Designing a minibinder for a bacterial ArsR family regulator

The target is a bacterial DNA-binding transcriptional regulator of the ArsR family.

Target sequence: MRPLLHPSIEDITVEGLLHALSDPVRVSMFVDIVAQACPQNCSNFLVVSDRAIPKSTLSQHFKILREAGLIRSERHGVEMQNVSRCTEVDERFPGLIRAILVAHGIQSKDEARAKKSAAKKSAKRAGGAGP

Starting binder sequence: NLEKEYFELMKKIKDKKDKAILFDLRKYATLANMNAIPPDYKESIEEKREKIKGAKSKEVREFGFKMLKAIEEMLKEQEKEREQQ

Modelled complex:
Amino acid sequence: MRPLLHPSIEDITVEGLLHALSDPVRVSMFVDIVAQACPQNCSNFLVVSDRAIPKSTLSQHFKILREAGLIRSERHGVEMQNVSRCTEVDERFPGLIRAILVAHGIQSKDEARAKKSAAKKSAKRAGGAGP
Amino acid sequence: NLEKEYFELMKKIKDKKDKAILFDLRKYATLANMNAIPPDYKESIEEKREKIKGAKSKEVREFGFKMLKAIEEMLKEQEKEREQQ
Repeated sequence: MRPLLHPSIEDITVEGLLHALSDPVRVSMFVDIVAQACPQNCSNFLVVSDRAIPKSTLSQHFKILREAGLIRSERHGVEMQNVSRCTEVDERFPGLIRAILVAHGIQSKDEARAKKSAAKKSAKRAGGAGP
Repeated sequence: NLEKEYFELMKKIKDKKDKAILFDLRKYATLANMNAIPPDYKESIEEKREKIKGAKSKEVREFGFKMLKAIEEMLKEQEKEREQQ
């Protein structure tokens, strides 16, 4: 049982940031926290997401983002609120988060194109049974 | 202000798919504002336009198109800035 751990700006590492953002779900969660522009809790992601994510898995993702220095989590009464540390990280490592997010966008587009191509090939084989 | 309008509308929407459409647009807008959209974005814009057309609520479709237009304008402005450097 530990208190919430938030690295100081000096203790945030490139390796920690890369690990935290190596998972597409964590990238999506981080962008959502930035996008909300206000403190958010775990329950809000379950309401707006079209993915079924177990609460324990979601909590683990928040912990990873927090301990990497990407978000700050604060207890306000019985609620946990999460805010972005994006500005602090960008000051420490200019452009790093942006580059990772751009690369994720390219990868997502490539994956969508690959799925479309595979579906077209499967339809061709099912319909034609060869030349 | 599109941000306030987004949050107010999200409180009223009951359909999960309609919520997901606007949520996706909100995150895309956030990425655009962070200058984090890849340069070859036009295909992505068209895909999002098609998703918005599929929304069940007319209000969601109308607001979705409003959001997408603002995003597209932002991306075009960023493209102009890169060309001037």

All structures and outcomes here are computed predictions, untested by experiment.

Round 1. What does the binder swap A36→K do to the interaction with the target?

Result: It is predicted to loosen it greatly. Binder A36, in the loop after helix 2, lies just within reach of target R98, L101 and V102. With lysine, no reliable pose emerges. A long, positive side chain may fit poorly against those hydrophobic residues and the like-charged arginine.

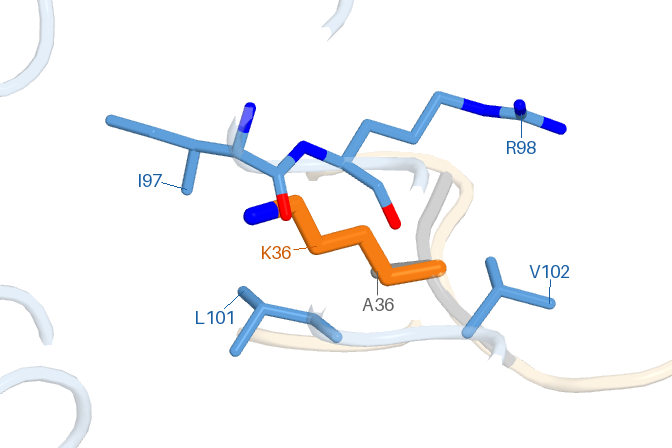
A36→K laid onto the earlier pose near target I97, R98, L101 and V102, with the old side chain gray, the new one orange and target residues blue. Dashes in these pictures mark polar contacts in a single prediction; the text follows the consensus of the predictions, so the two can differ.

Round 2. How does binding fare with K19→E and M34→K, both in binder helix 2?

Result: Predicted binding is badly impaired. Binder K19 has no lasting target contact, while M34 rests against target L101. The variant finds no convincing placement. Putting a charge on that hydrophobic contact is a plausible cause, but the two swaps cannot be separated.

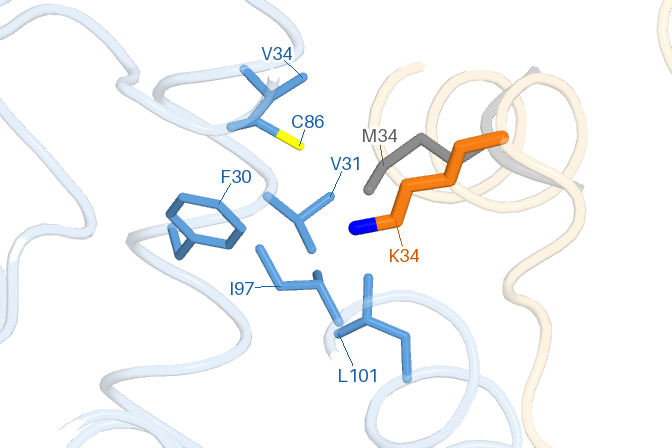
M34→K laid onto the earlier pose near target F30, V31, V34, C86, I97 and L101.

Round 3. Does the M10→R variant bind more tightly than the current lead, still the starting design?

Result: No, it is predicted to bind far less tightly. Binder M10, in helix 1, has no regular partner on the target, so lost contacts do not explain why the pose becomes uncertain. Methionine may help support the binder's own fold.

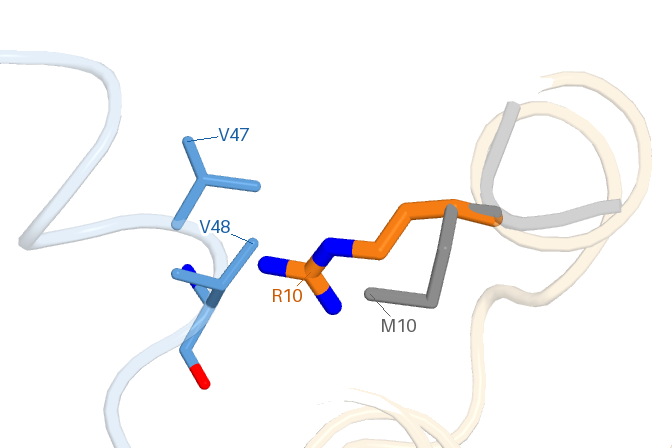
M10→R laid onto the earlier pose near target V47 and V48.

Round 4. Is the A36→L version a better binder than the current lead?

Result: No, it is predicted to be a poorer one. Leucine would suit target L101 and V102 chemically, yet alanine's light touch gives way to an uncertain pose. Since this swap adds no charge, size looks like the problem.

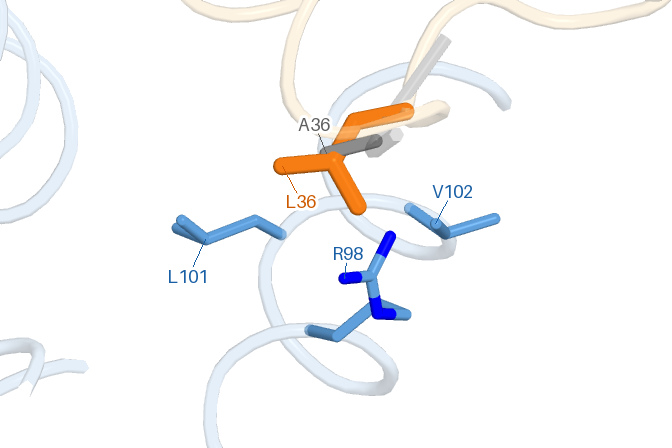
A36→L beside target R98, L101 and V102.

Round 5. With M10→G, does the binder become less sticky toward the target?

Result: Yes, much less sticky in the prediction. Again no dependable pose forms. Glycine and arginine both take away methionine's hydrophobic side chain, which fits an inferred structural role in binder helix 1.

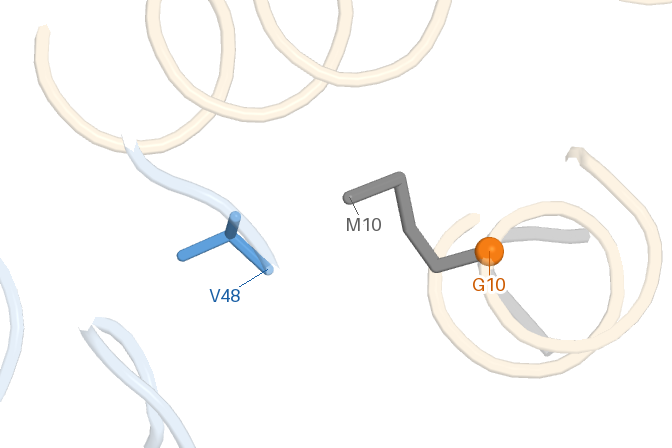
M10→G laid onto the earlier pose near target V48.

Round 6. What does D40→E do to the interaction?

Result: It loosens it sharply in the prediction. Binder D40, in the loop before helix 3, forms salt bridges with target K109 and R113, and its backbone hydrogen-bonds to K109. Glutamate keeps the charge but yields no trustworthy pose, suggesting that aspartate's shorter reach matters.

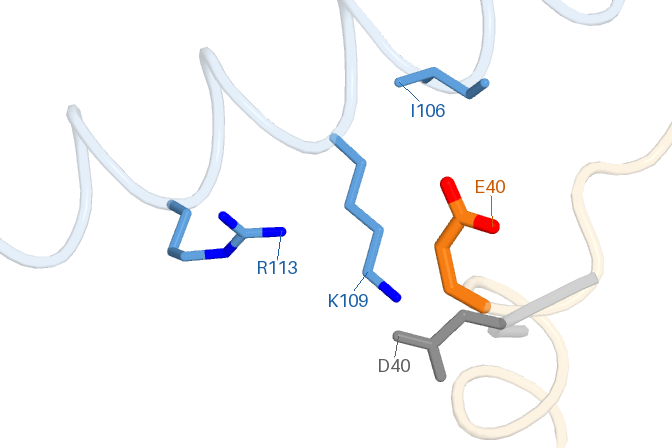
D40→E beside target I106, K109 and R113.

Round 7. How does binding fare with F23→Y?

Result: Predicted binding improves. Binder F23, in helix 2, lies against target D32 and V48. Tyrosine keeps that packing and adds a hydrogen bond to D32, probably through its hydroxyl, a natural partner for a carboxylate. This variant becomes the current lead.

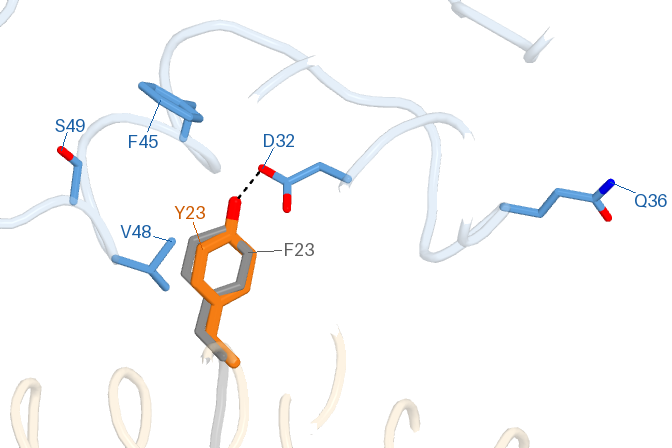
F23→Y among target D32, Q36, F45, V48 and S49.

Round 8. Does the F7→H variant bind more tightly than the current lead?

Result: No, about as tightly, by prediction. Binder F7, in helix 1, sits against target A37, whereas histidine only grazes target Q36. That packing appears dispensable. The lead keeps F7.

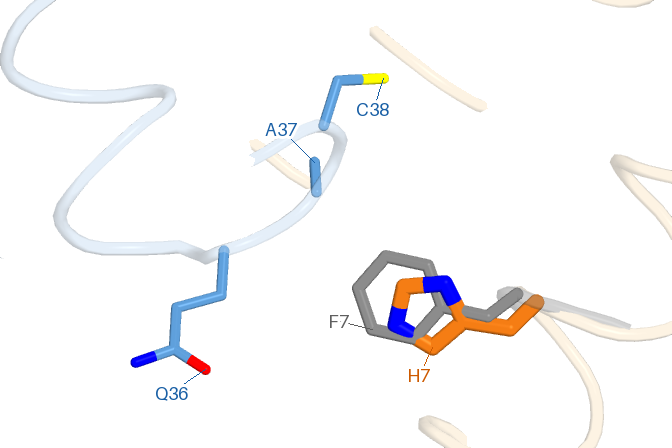
F7→H near target Q36, A37 and C38.

Round 9. Is the version with T30→I and Y41→D a better binder?

Result: No, it is predicted to be far poorer. Binder T30, in helix 2, nestles against target V31, V34 and A35, and isoleucine keeps only V34 and A35. In binder helix 3, Y41 has no consistent target contact, while aspartate forms a salt bridge with target K109.

The pose shifts, however, and binder K27 loses its hydrogen bond to target S28 and its packing against V31. Isoleucine's bulk could be responsible, but so could the replacement of tyrosine.

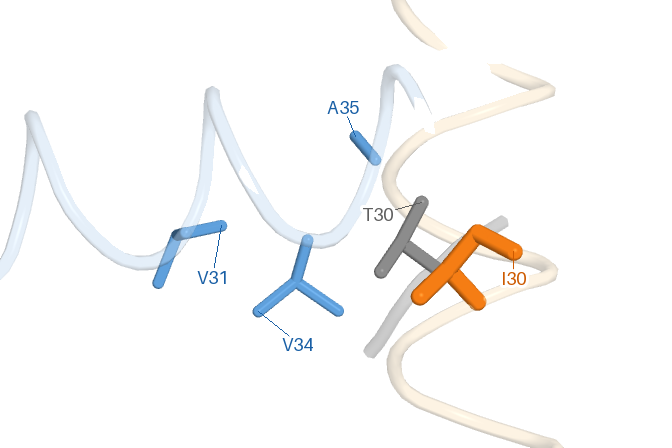
T30→I beside target V31, V34 and A35.

Round 10. With K19→M and A36→F, does the binder become less sticky?

Result: Yes, it is expected to be far less sticky. In the current lead, binder K19 brushes target V47 and V48, and A36 rests on target L101. The variant has no reliable pose. Crowding by phenylalanine would match the earlier swaps at 36, though K19→M may contribute.

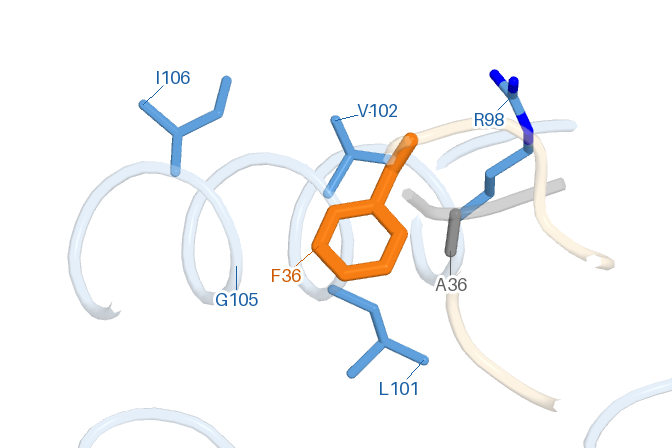
A36→F near target R98, L101, V102, G105 and I106.

Round 11. What does A36→I do to the interaction?

Result: It is predicted to loosen it greatly. Isoleucine extends alanine's contact with target L101 to R98 and V102. Meanwhile, binder L31 and M34 both lose L101, and binder K27 loses its hydrogen bond to target S28. The larger side chain seems to prop helix 2 away, gaining local contacts at its neighbours' expense.

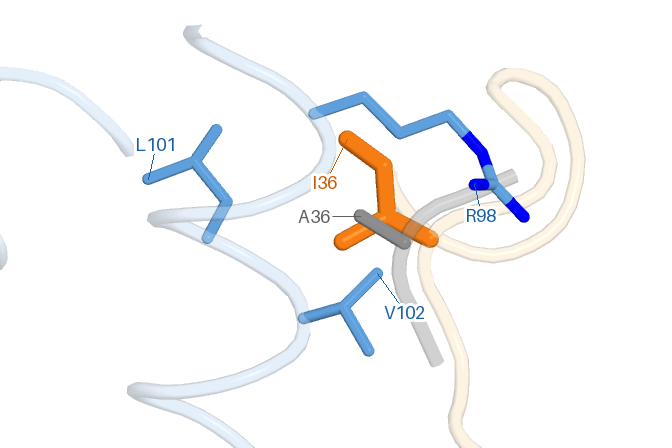
A36→I against target R98, L101 and V102.

Round 12. How does binding fare with K27→R?

Result: Predicted binding improves. Binder K27, in helix 2, hydrogen-bonds to target S28 and lies along S28, V31 and D32. Arginine keeps the hydrogen bond and the V31 packing, and forms a salt bridge with D32. Its broad guanidinium group probably reaches the carboxylate more readily. Binder Y23 also gains contact with target A37. The current lead now carries F23→Y and K27→R.

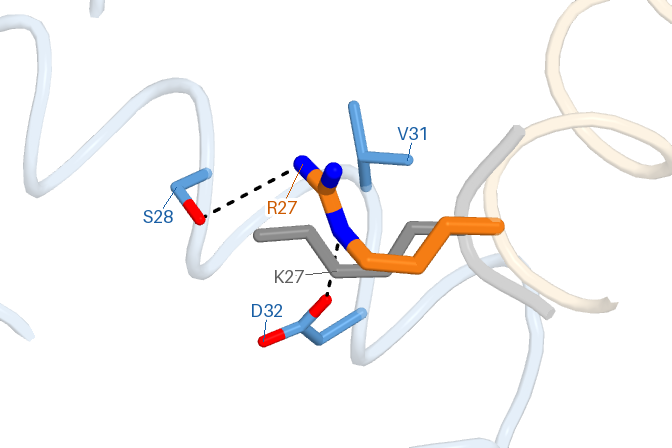
K27→R beside target S28, V31 and D32.

Round 13. Does the variant with A20→L and S44→D bind more tightly than the current lead?

Result: No, it is predicted to bind about as tightly. Neither original residue holds a target contact. L20, in binder helix 2, meets target L46, and D44, in binder helix 3, forms a salt bridge with target K109. These additions bring no clear net benefit, and the pair is not kept.

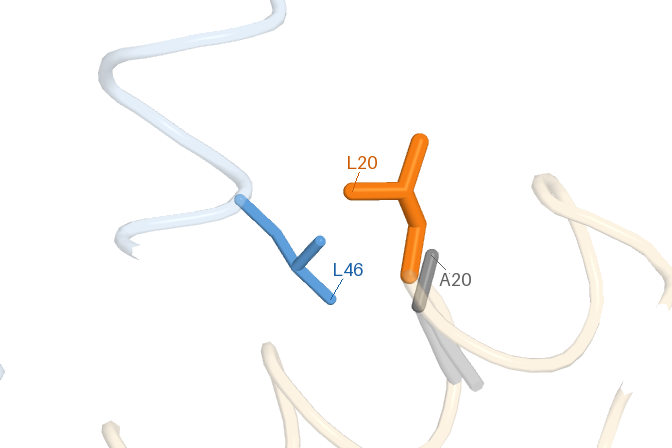
A20→L near target L46.

Round 14. Is the K19→A version a better binder?

Result: No, the two are predicted to be on par. Neither residue at binder position 19 keeps in touch with the target, although binder Y23 picks up target C38. The lysine seems unnecessary here, but the lead stays unchanged.

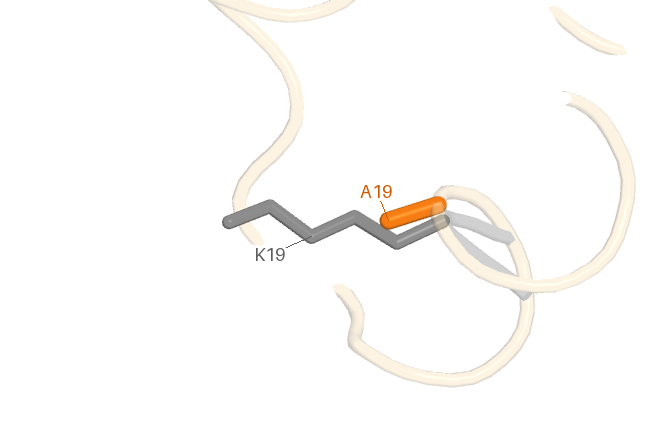
K19→A, with no target residue close enough to draw.

Round 15. With E73→K, does the binder become less sticky?

Result: No, it is modelled as about equally sticky. Position 73, in binder helix 4, engages the target with neither side chain, which probably explains why reversing its charge matters little. The swap is not kept.

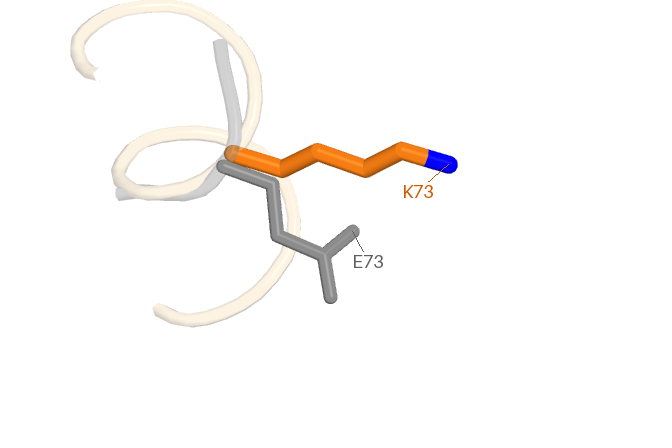
E73→K, with no target residue close enough to draw.

Round 16. What do A20→L and T30→A do to the interaction?

Result: They are predicted to tighten it. Binder position 20 has no stable target contact before or after. Binder A30 preserves threonine's packing against target V34 and A35, and binder M34 gains target C86.

A smaller residue at 30 may let helix 2 settle closer. The neutral outcome of A20→L with S44→D also points toward T30→A, but neither swap is tested alone. Both enter the current lead.

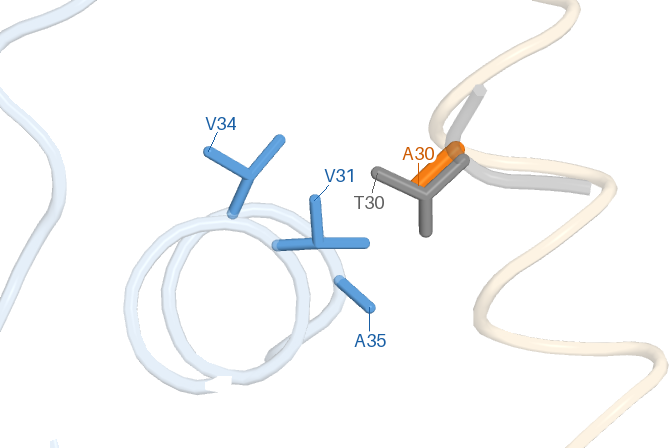
T30→A beside target V31, V34 and A35.

Round 17. How does binding fare with K14→E?

Result: Predicted binding is essentially unchanged. Neither residue at this binder loop position holds on to the target. Binder R27 gains a hydrogen bond to the backbone of target S28, without evident benefit, and the lead keeps K14.

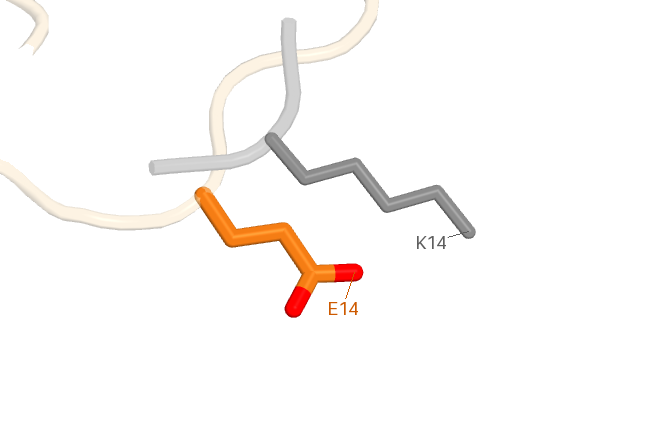
K14→E, with no target residue close enough to draw.

Which design is best overall?

The lead from round 16, carrying A20→L, F23→Y, K27→R and T30→A. It is predicted to bind far better than the starting design, and its interface is modelled with confidence.

Final binder sequence: NLEKEYFELMKKIKDKKDKLILYDLRRYAALANMNAIPPDYKESIEEKREKIKGAKSKEVREFGFKMLKAIEEMLKEQEKEREQQ

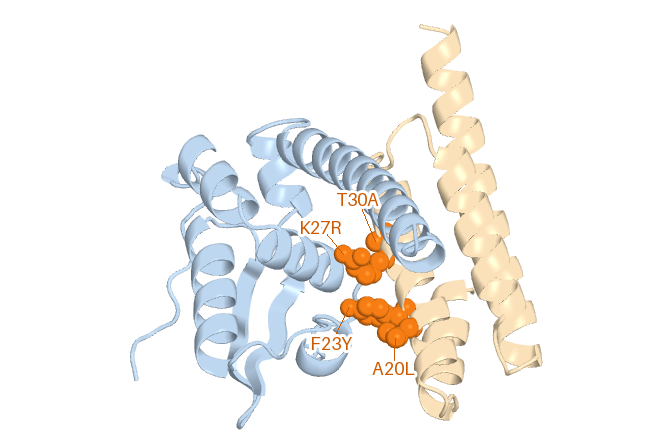
The whole final complex, with the target pale blue, the binder pale orange and the side chains that differ from the start as orange spheres.

What does this target want from a binder?

The predictions favor two partners for target D32: a hydrogen-bonding tyrosine at binder position 23 and a salt-bridging arginine at 27. Alongside them, binder R26 hydrogen-bonds to the backbone of target A35.

Across the hydrophobic centre, they favor close packing. Binder A30 fits against target V34 and A35, L31 against V31 and L101, M34 against C86 and L101, and P38 against G105 and I106. Binder position 36, facing target L101, is best left as alanine, since every larger residue tried there comes with weaker predicted binding.

The target's basic residues are met by acids: binder D40 pairs with K109 and R113, E43 with R113, and E47 with K116. At 40, the predictions prefer aspartate to glutamate.

They also argue against replacing binder M10, despite its lack of target contacts. Paired swaps suggest, less firmly, avoiding bulk at binder position 30 and charge at 34. Extra contacts alone are no guarantee of a predicted gain, especially when they displace the packing already there.